# Designing a nanobody against a Tumebacillus phosphohexomutase domain protein

The target was an alpha-D-phosphohexomutase alpha/beta/alpha domain-containing protein from Tumebacillus.

Target sequence: MAVAQWGSVGLFCEEDGWYGESSREMTFVQAAVVAQAVASYMKNEIGTRNGMIVGFSGDLRGYLYAERIAEVLAGNDVIVWLCEGEVSEGQLCHAIRQEGLDGGLLVTGFGRATLQGLKFLSPENEQIIPAHIEPYVREIEAGVRGLQVKPYAQASREGALLLCAFQM

Starting nanobody, numbered sequentially along its chain: QVQLVETGGGLVQPGGSLRLSCTASGFIFSRYPMTWYRQAPGKQRELVAVISQSFNLFNYTDSVRGRFTISRDNTKNMVYLQMNSLKPEDTAVYYCNVISGDSWGQGTQVTVSS

The structures and binding effects described here may be plausible, but all were computed and none measured.

## CDR2 and the helix at target E99

The first step, F55I+N56D+L57F+F58Y in the nanobody's CDR2, made predicted affinity fall sharply. In the starting design, N56 hydrogen-bonded to target E99, L57 nestled among target residues including I53, W81 and F166, and F58 paired its backbone with target A165. F55 hardly reached the surface. The variant could not be placed reliably, so no single substitution could be blamed, and the starting design remained the parent sequence.

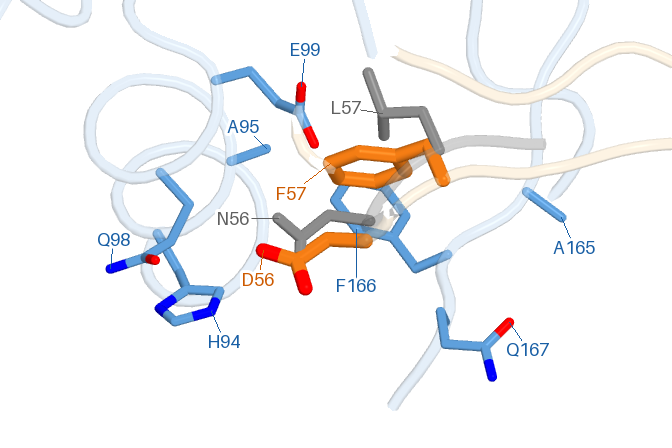
L57F and N56D laid onto the parent's pose near target E99, F166 and Q167, with old side chains gray, new ones orange and target residues blue. These views use one predicted model apiece and draw its polar contacts as dashes; the description keeps to bonds found in a majority of the models.

With N56L alone, predicted affinity rose steeply. Leucine gave up asparagine's side-chain hydrogen bond to target E99 but kept the backbone one. It also lay against target H94, A95, Q98, E99 and F166 and paired its backbone with target Q167. Filling the space between the helix and F166 with a nonpolar group was probably worth more than the lost bond. N56L was carried forward.

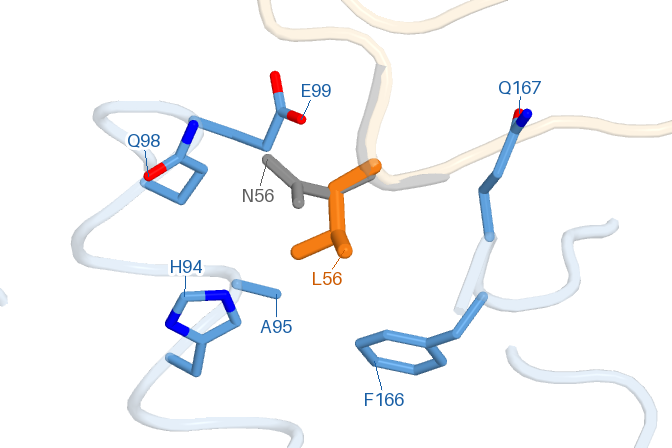
N56L beside target H94, A95, Q98, E99, F166 and Q167.

## The three loops around target W81

Predicted affinity rose again with P33F+Q53R+F55S+I99L, which became the parent sequence. In CDR1, P33 had touched only target W81, whereas the larger F33 also reached target N50, E99 and L101. In CDR2, R53 extended its hydrogen bonding to the backbone of target Q98, and position 55 stayed peripheral. In CDR3, residue 99 moved from target G159 and L162 to I79. Broader coverage by the phenyl ring may have helped, though its contribution was not isolated.

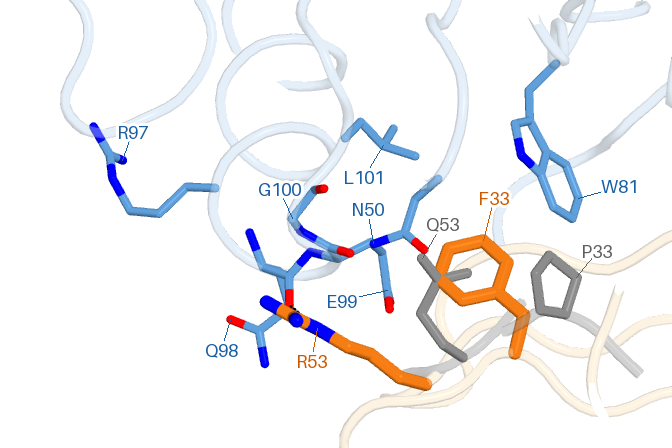
Q53R and P33F with target N50, W81, Q98, E99 and L101.

L57G+S100K brought a large fall in predicted affinity and was dropped. Glycine left no side chain to cover the hydrophobic patch of target I53, W81 and F166. The nanobody shifted, and its F33 slid from target N50, E99 and L101 toward I79 and L162. In CDR3, S100 had only grazed target I79 and K100 found no lasting partner, so the missing leucine seemed the likelier cause.

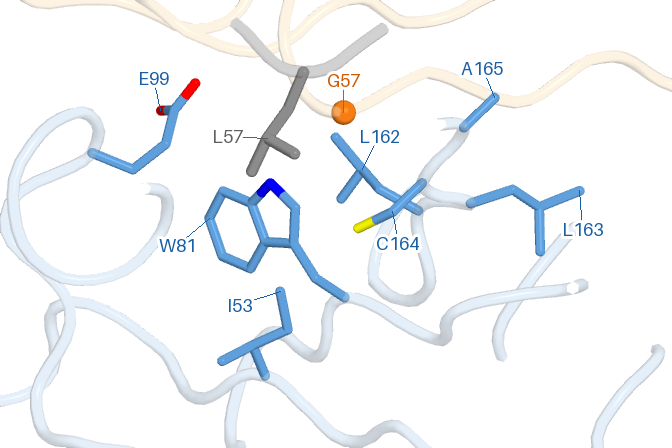
L57G near target I53, W81, E99, L162 and L163.

The double tyrosine step, F33Y+R53Y, also sent predicted affinity far below that of the parent sequence. It added a hydroxyl to the ring resting on target W81 and L101, and replaced the flexible arginine that bonded to the target backbone at Q98 and E99. Either could have spoiled the fit, but no trustworthy complex emerged to show how.

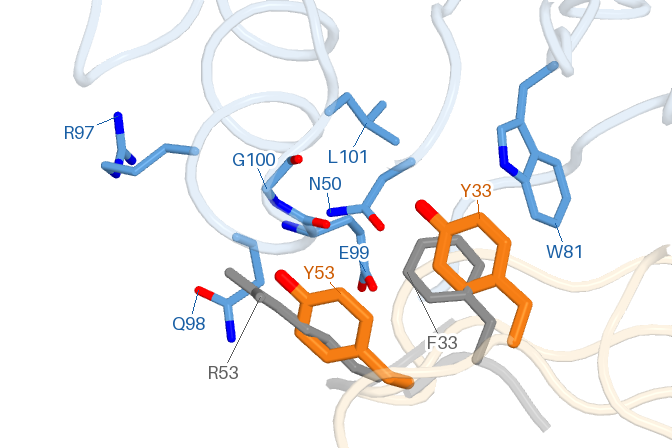
R53Y and F33Y with target N50, W81, E99 and L101.

For R31K+Y32N+R53N+S55Q, predicted affinity fell heavily, leaving the parent sequence unchanged. In CDR1, K31 gained a backbone hydrogen bond to target R49, while binder positions 32 and 55 remained marginal. N53 kept its own backbone bond to target E99 but lost arginine's bonds to the target backbone. Asparagine may simply have been too short.

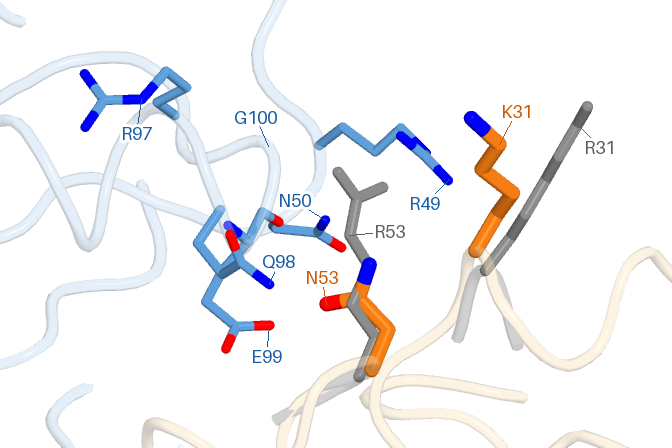
R53N and R31K near target R49, N50, Q98 and E99.

## CDR2 along the target's C-terminal stretch

F58K raised predicted affinity and was kept. Both phenylalanine and lysine leaned on target Q167, and the binder's L56 lost its backbone bond to target E99, so the contacts did not explain the gain. One possibility is that a flexible, charged side chain suited this polar neighbor better than an aromatic ring.

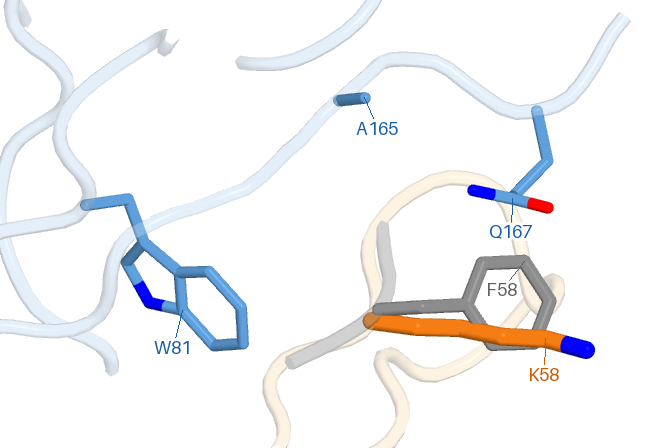
F58K with target W81, A165 and Q167.

A steep fall in predicted affinity followed S52R+L56Y, which was discarded. In the parent sequence, the small S52 hydrogen-bonded to target E99, and L56 fitted against target A95, E99 and F166. Both replacements were bulkier, which suggested crowding, although the variant had no dependable binding geometry to inspect.

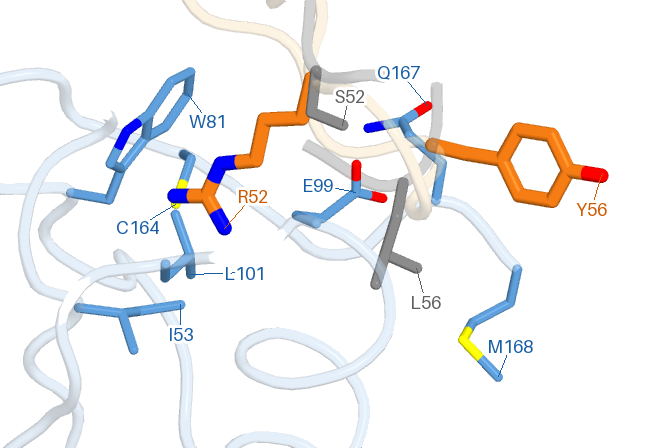
L56Y and S52R laid onto the parent's pose near target W81, E99 and Q167.

F33I+S55Y+L57Y+N59W likewise lowered predicted affinity greatly and was set aside. It removed the binder's ring from target W81, enlarged the peripheral S55 and put a bigger, more polar residue on the patch that L57 had covered. It also replaced N59, which had touched target L162 and hydrogen-bonded to the backbone of target L163. Where the new side chains settled remained uncertain.

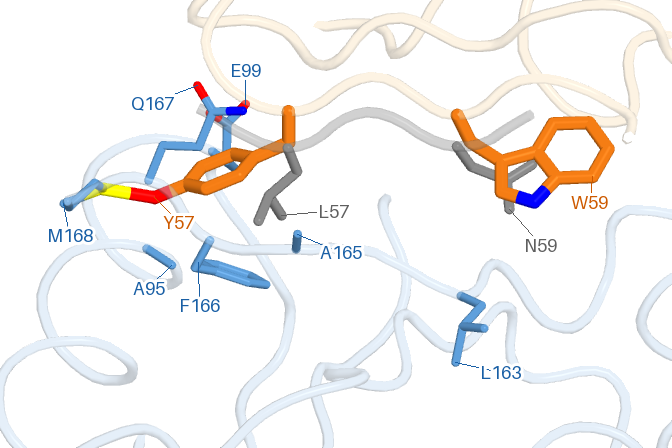
L57Y and N59W near target E99, L163, A165 and F166.

Predicted affinity fell sharply with S52K+S54Y+L56M+L57M, and the parent sequence stood. Both serines had offered hydrogen bonds to target E99, and both leucines had rested on target F166. Lysine might seem a natural partner for glutamate, and methionine a mild replacement for leucine, yet this combination yielded no convincing complex.

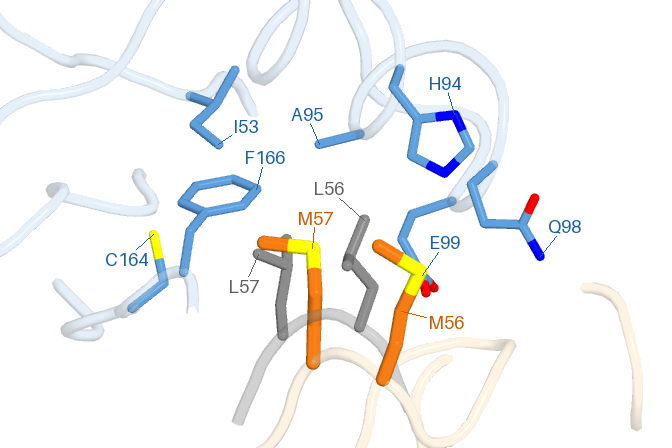
L57M and L56M with target I53, A95, E99 and F166.

## The helix end and CDR3 near target I79

S54Q+S100R produced a rise in predicted affinity and became the parent sequence. Q54 traded serine's side-chain bond to target E99 for packing against it, keeping the backbone bond. The long R100 lay on target I79, which serine had only brushed. Elsewhere, binder F33 exchanged target N50 and E99 for I79, binder S52 regained target W81, and binder R53 gained a bond to target N50 while losing that to Q98. The benefit could have come from either substitution or from this wider adjustment.

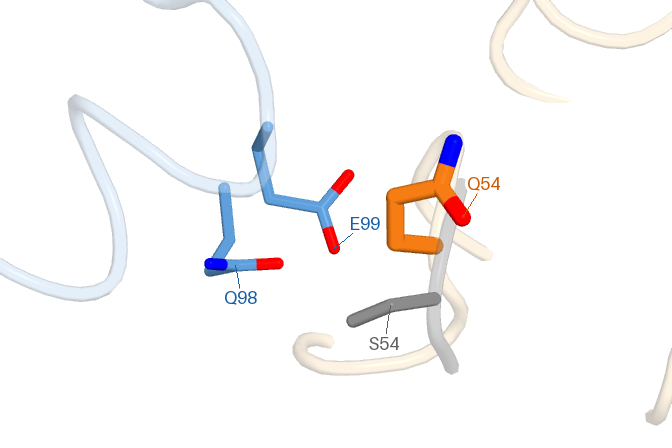
S54Q beside target Q98 and E99.

With Y32S+L56I+L99F+D102N, predicted affinity fell, and the variant was not kept. Binder positions 32 and 102 had no stable contacts before or after, and F99 still met target I79. I56 preserved leucine's backbone bonds but touched target Q98 in place of H94. Binder F33, V50 and S52 lost their respective contacts with target I79, W81 and L162, hinting at a looser fit overall.

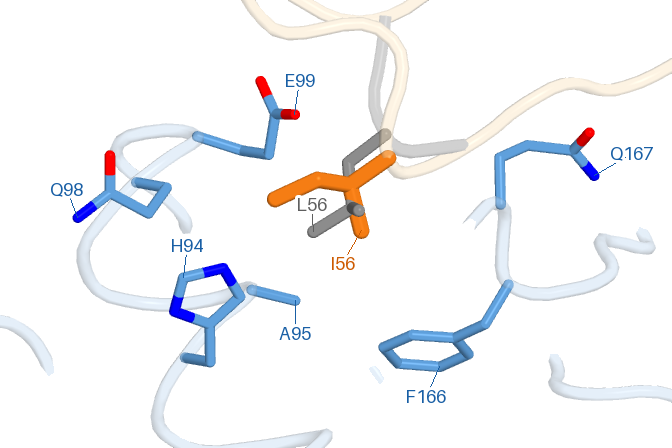
L56I among target H94, A95, Q98, E99 and F166.

S55R+L99K was rejected after predicted affinity fell a long way. R55 lost the backbone bond that S55 by then made to target E99. K99 kept target I79, added G159 and bonded to the backbone of target E158, but binder F33 came away from target L101 and binder V50 from target L162. The new CDR3 contacts apparently did not offset the disturbance elsewhere.

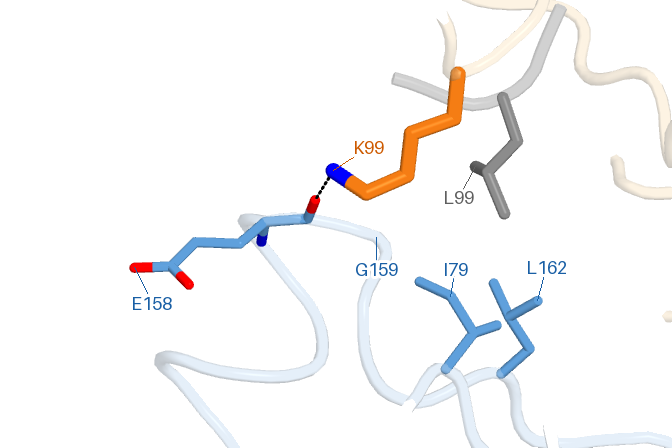
L99K with target I79, E158, G159 and L162.

## Binder positions 52 and 53 beside target E99

Pairing substitutions as S52R+L57I caused a large fall in predicted affinity, so neither was retained. S52 had sat against target W81 and E99, and L57 against target I53, W81 and F166. Isoleucine preserved hydrophobicity but branched closer to the backbone, while arginine added much more bulk. With no reliable placement, their effects could not be separated.

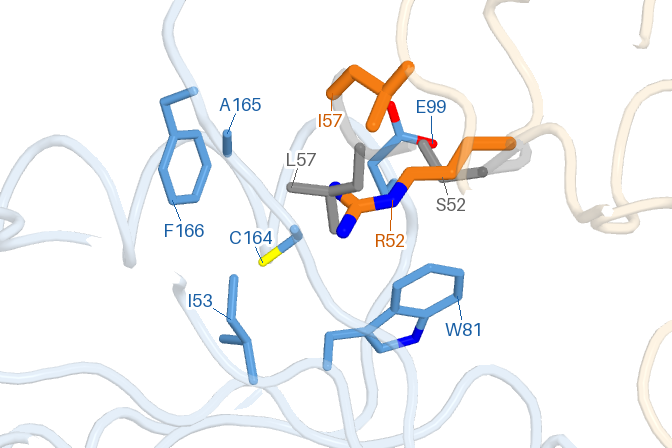
L57I and S52R near target I53, W81, E99 and F166.

R53D alone made predicted affinity fall steeply, and arginine stayed. R53 had hydrogen-bonded to target N50 and to the backbone of target E99 and G100, whereas D53 kept only its own backbone bond to E99. A short, negative side chain probably could not reach those partners and may have been repelled by the glutamate. A new salt bridge from binder R100 to target D77 did not rescue it.

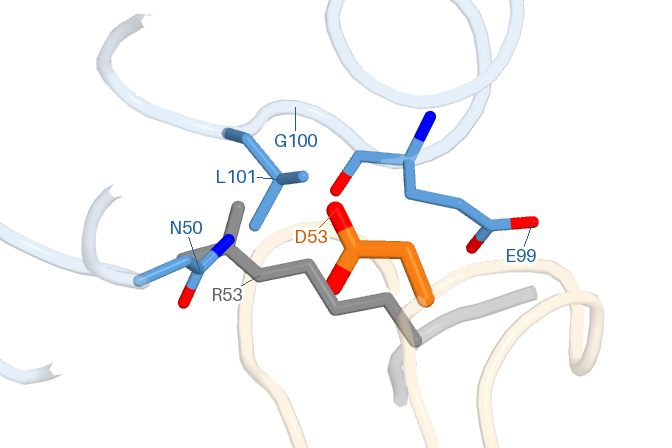
R53D beside target N50, E99, G100 and L101.

On its own, S52R drove predicted affinity far down and was rejected. Serine's snug position against target W81, with its hydrogen bond to target E99, gave way to no credible bound arrangement. Arginine probably did not fit, despite its complementary charge. This substitution could therefore have been enough to sink the earlier variants that carried it.

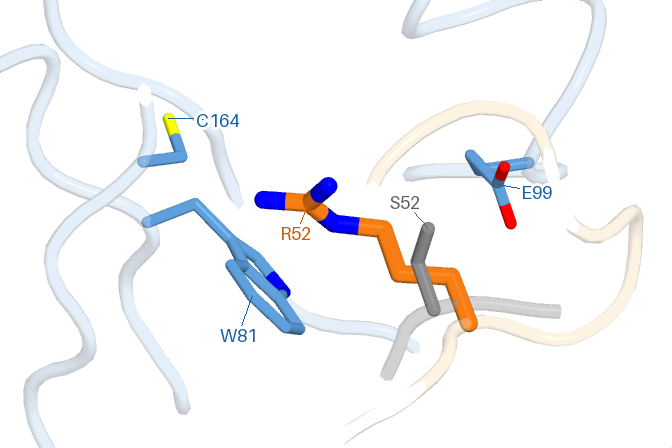
S52R with target W81, E99 and C164.

Predicted affinity also fell sharply for S52R+L99F, so the parent sequence was retained. Binder S52 had engaged target W81 and E99, and binder L99 target I79. The variant's contacts could not be established, and a ring in CDR3 evidently did not compensate for arginine at 52.

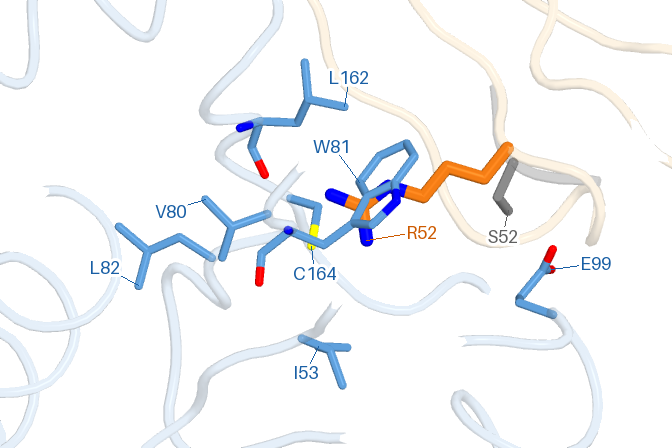
S52R laid onto the parent's pose near target I53, W81, E99 and L162.

## What this target wants from a binder

The best design carried P33F+Q53R+S54Q+F55S+N56L+F58K+I99L+S100R. Its predicted affinity was far above that of the starting nanobody, and its interface was modelled with confidence.

Final sequence: QVQLVETGGGLVQPGGSLRLSCTASGFIFSRYFMTWYRQAPGKQRELVAVISRQSLLKNYTDSVRGRFTISRDNTKNMVYLQMNSLKPEDTAVYYCNVLRGDSWGQGTQVTVSS

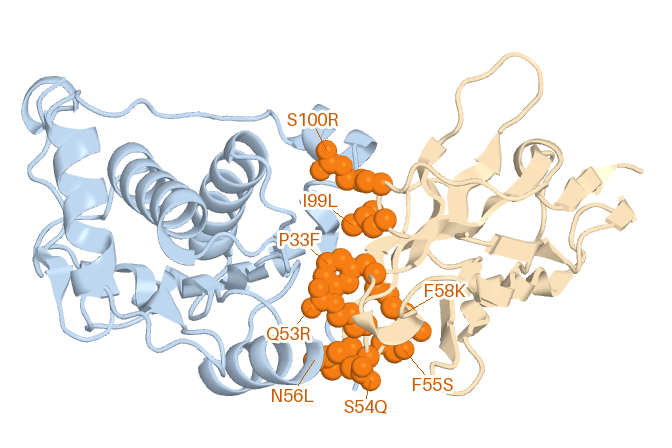
The whole final complex, with the target pale blue, the nanobody pale orange and side chains that differ from the start as orange spheres.

The predictions favored an interface carried by CDR2, with the backbone of binder residues 53 to 56 hydrogen-bonding to target E99. Beside that anchor they favored a small serine at binder position 52 and a long, positive arginine at 53. They also favored leucine at 56, between the target helix and F166, and at 57, over target I53, W81 and F166. N56L gave the largest predicted gain from a single substitution.

Around this core, the predictions preferred lysine to phenylalanine at binder position 58, while the unchanged N59 held the backbone of target L163. Binder F33 covered target I79, W81 and L101, and binder L99 and R100 met target I79. These three, like Q54, arrived in combinations, so their individual value was less certain.

The clearest things to avoid were arginine at binder position 52 and aspartate at 53. Every variant that replaced L56 or L57 also lost predicted affinity, even with similar hydrophobic residues, although other substitutions always came along.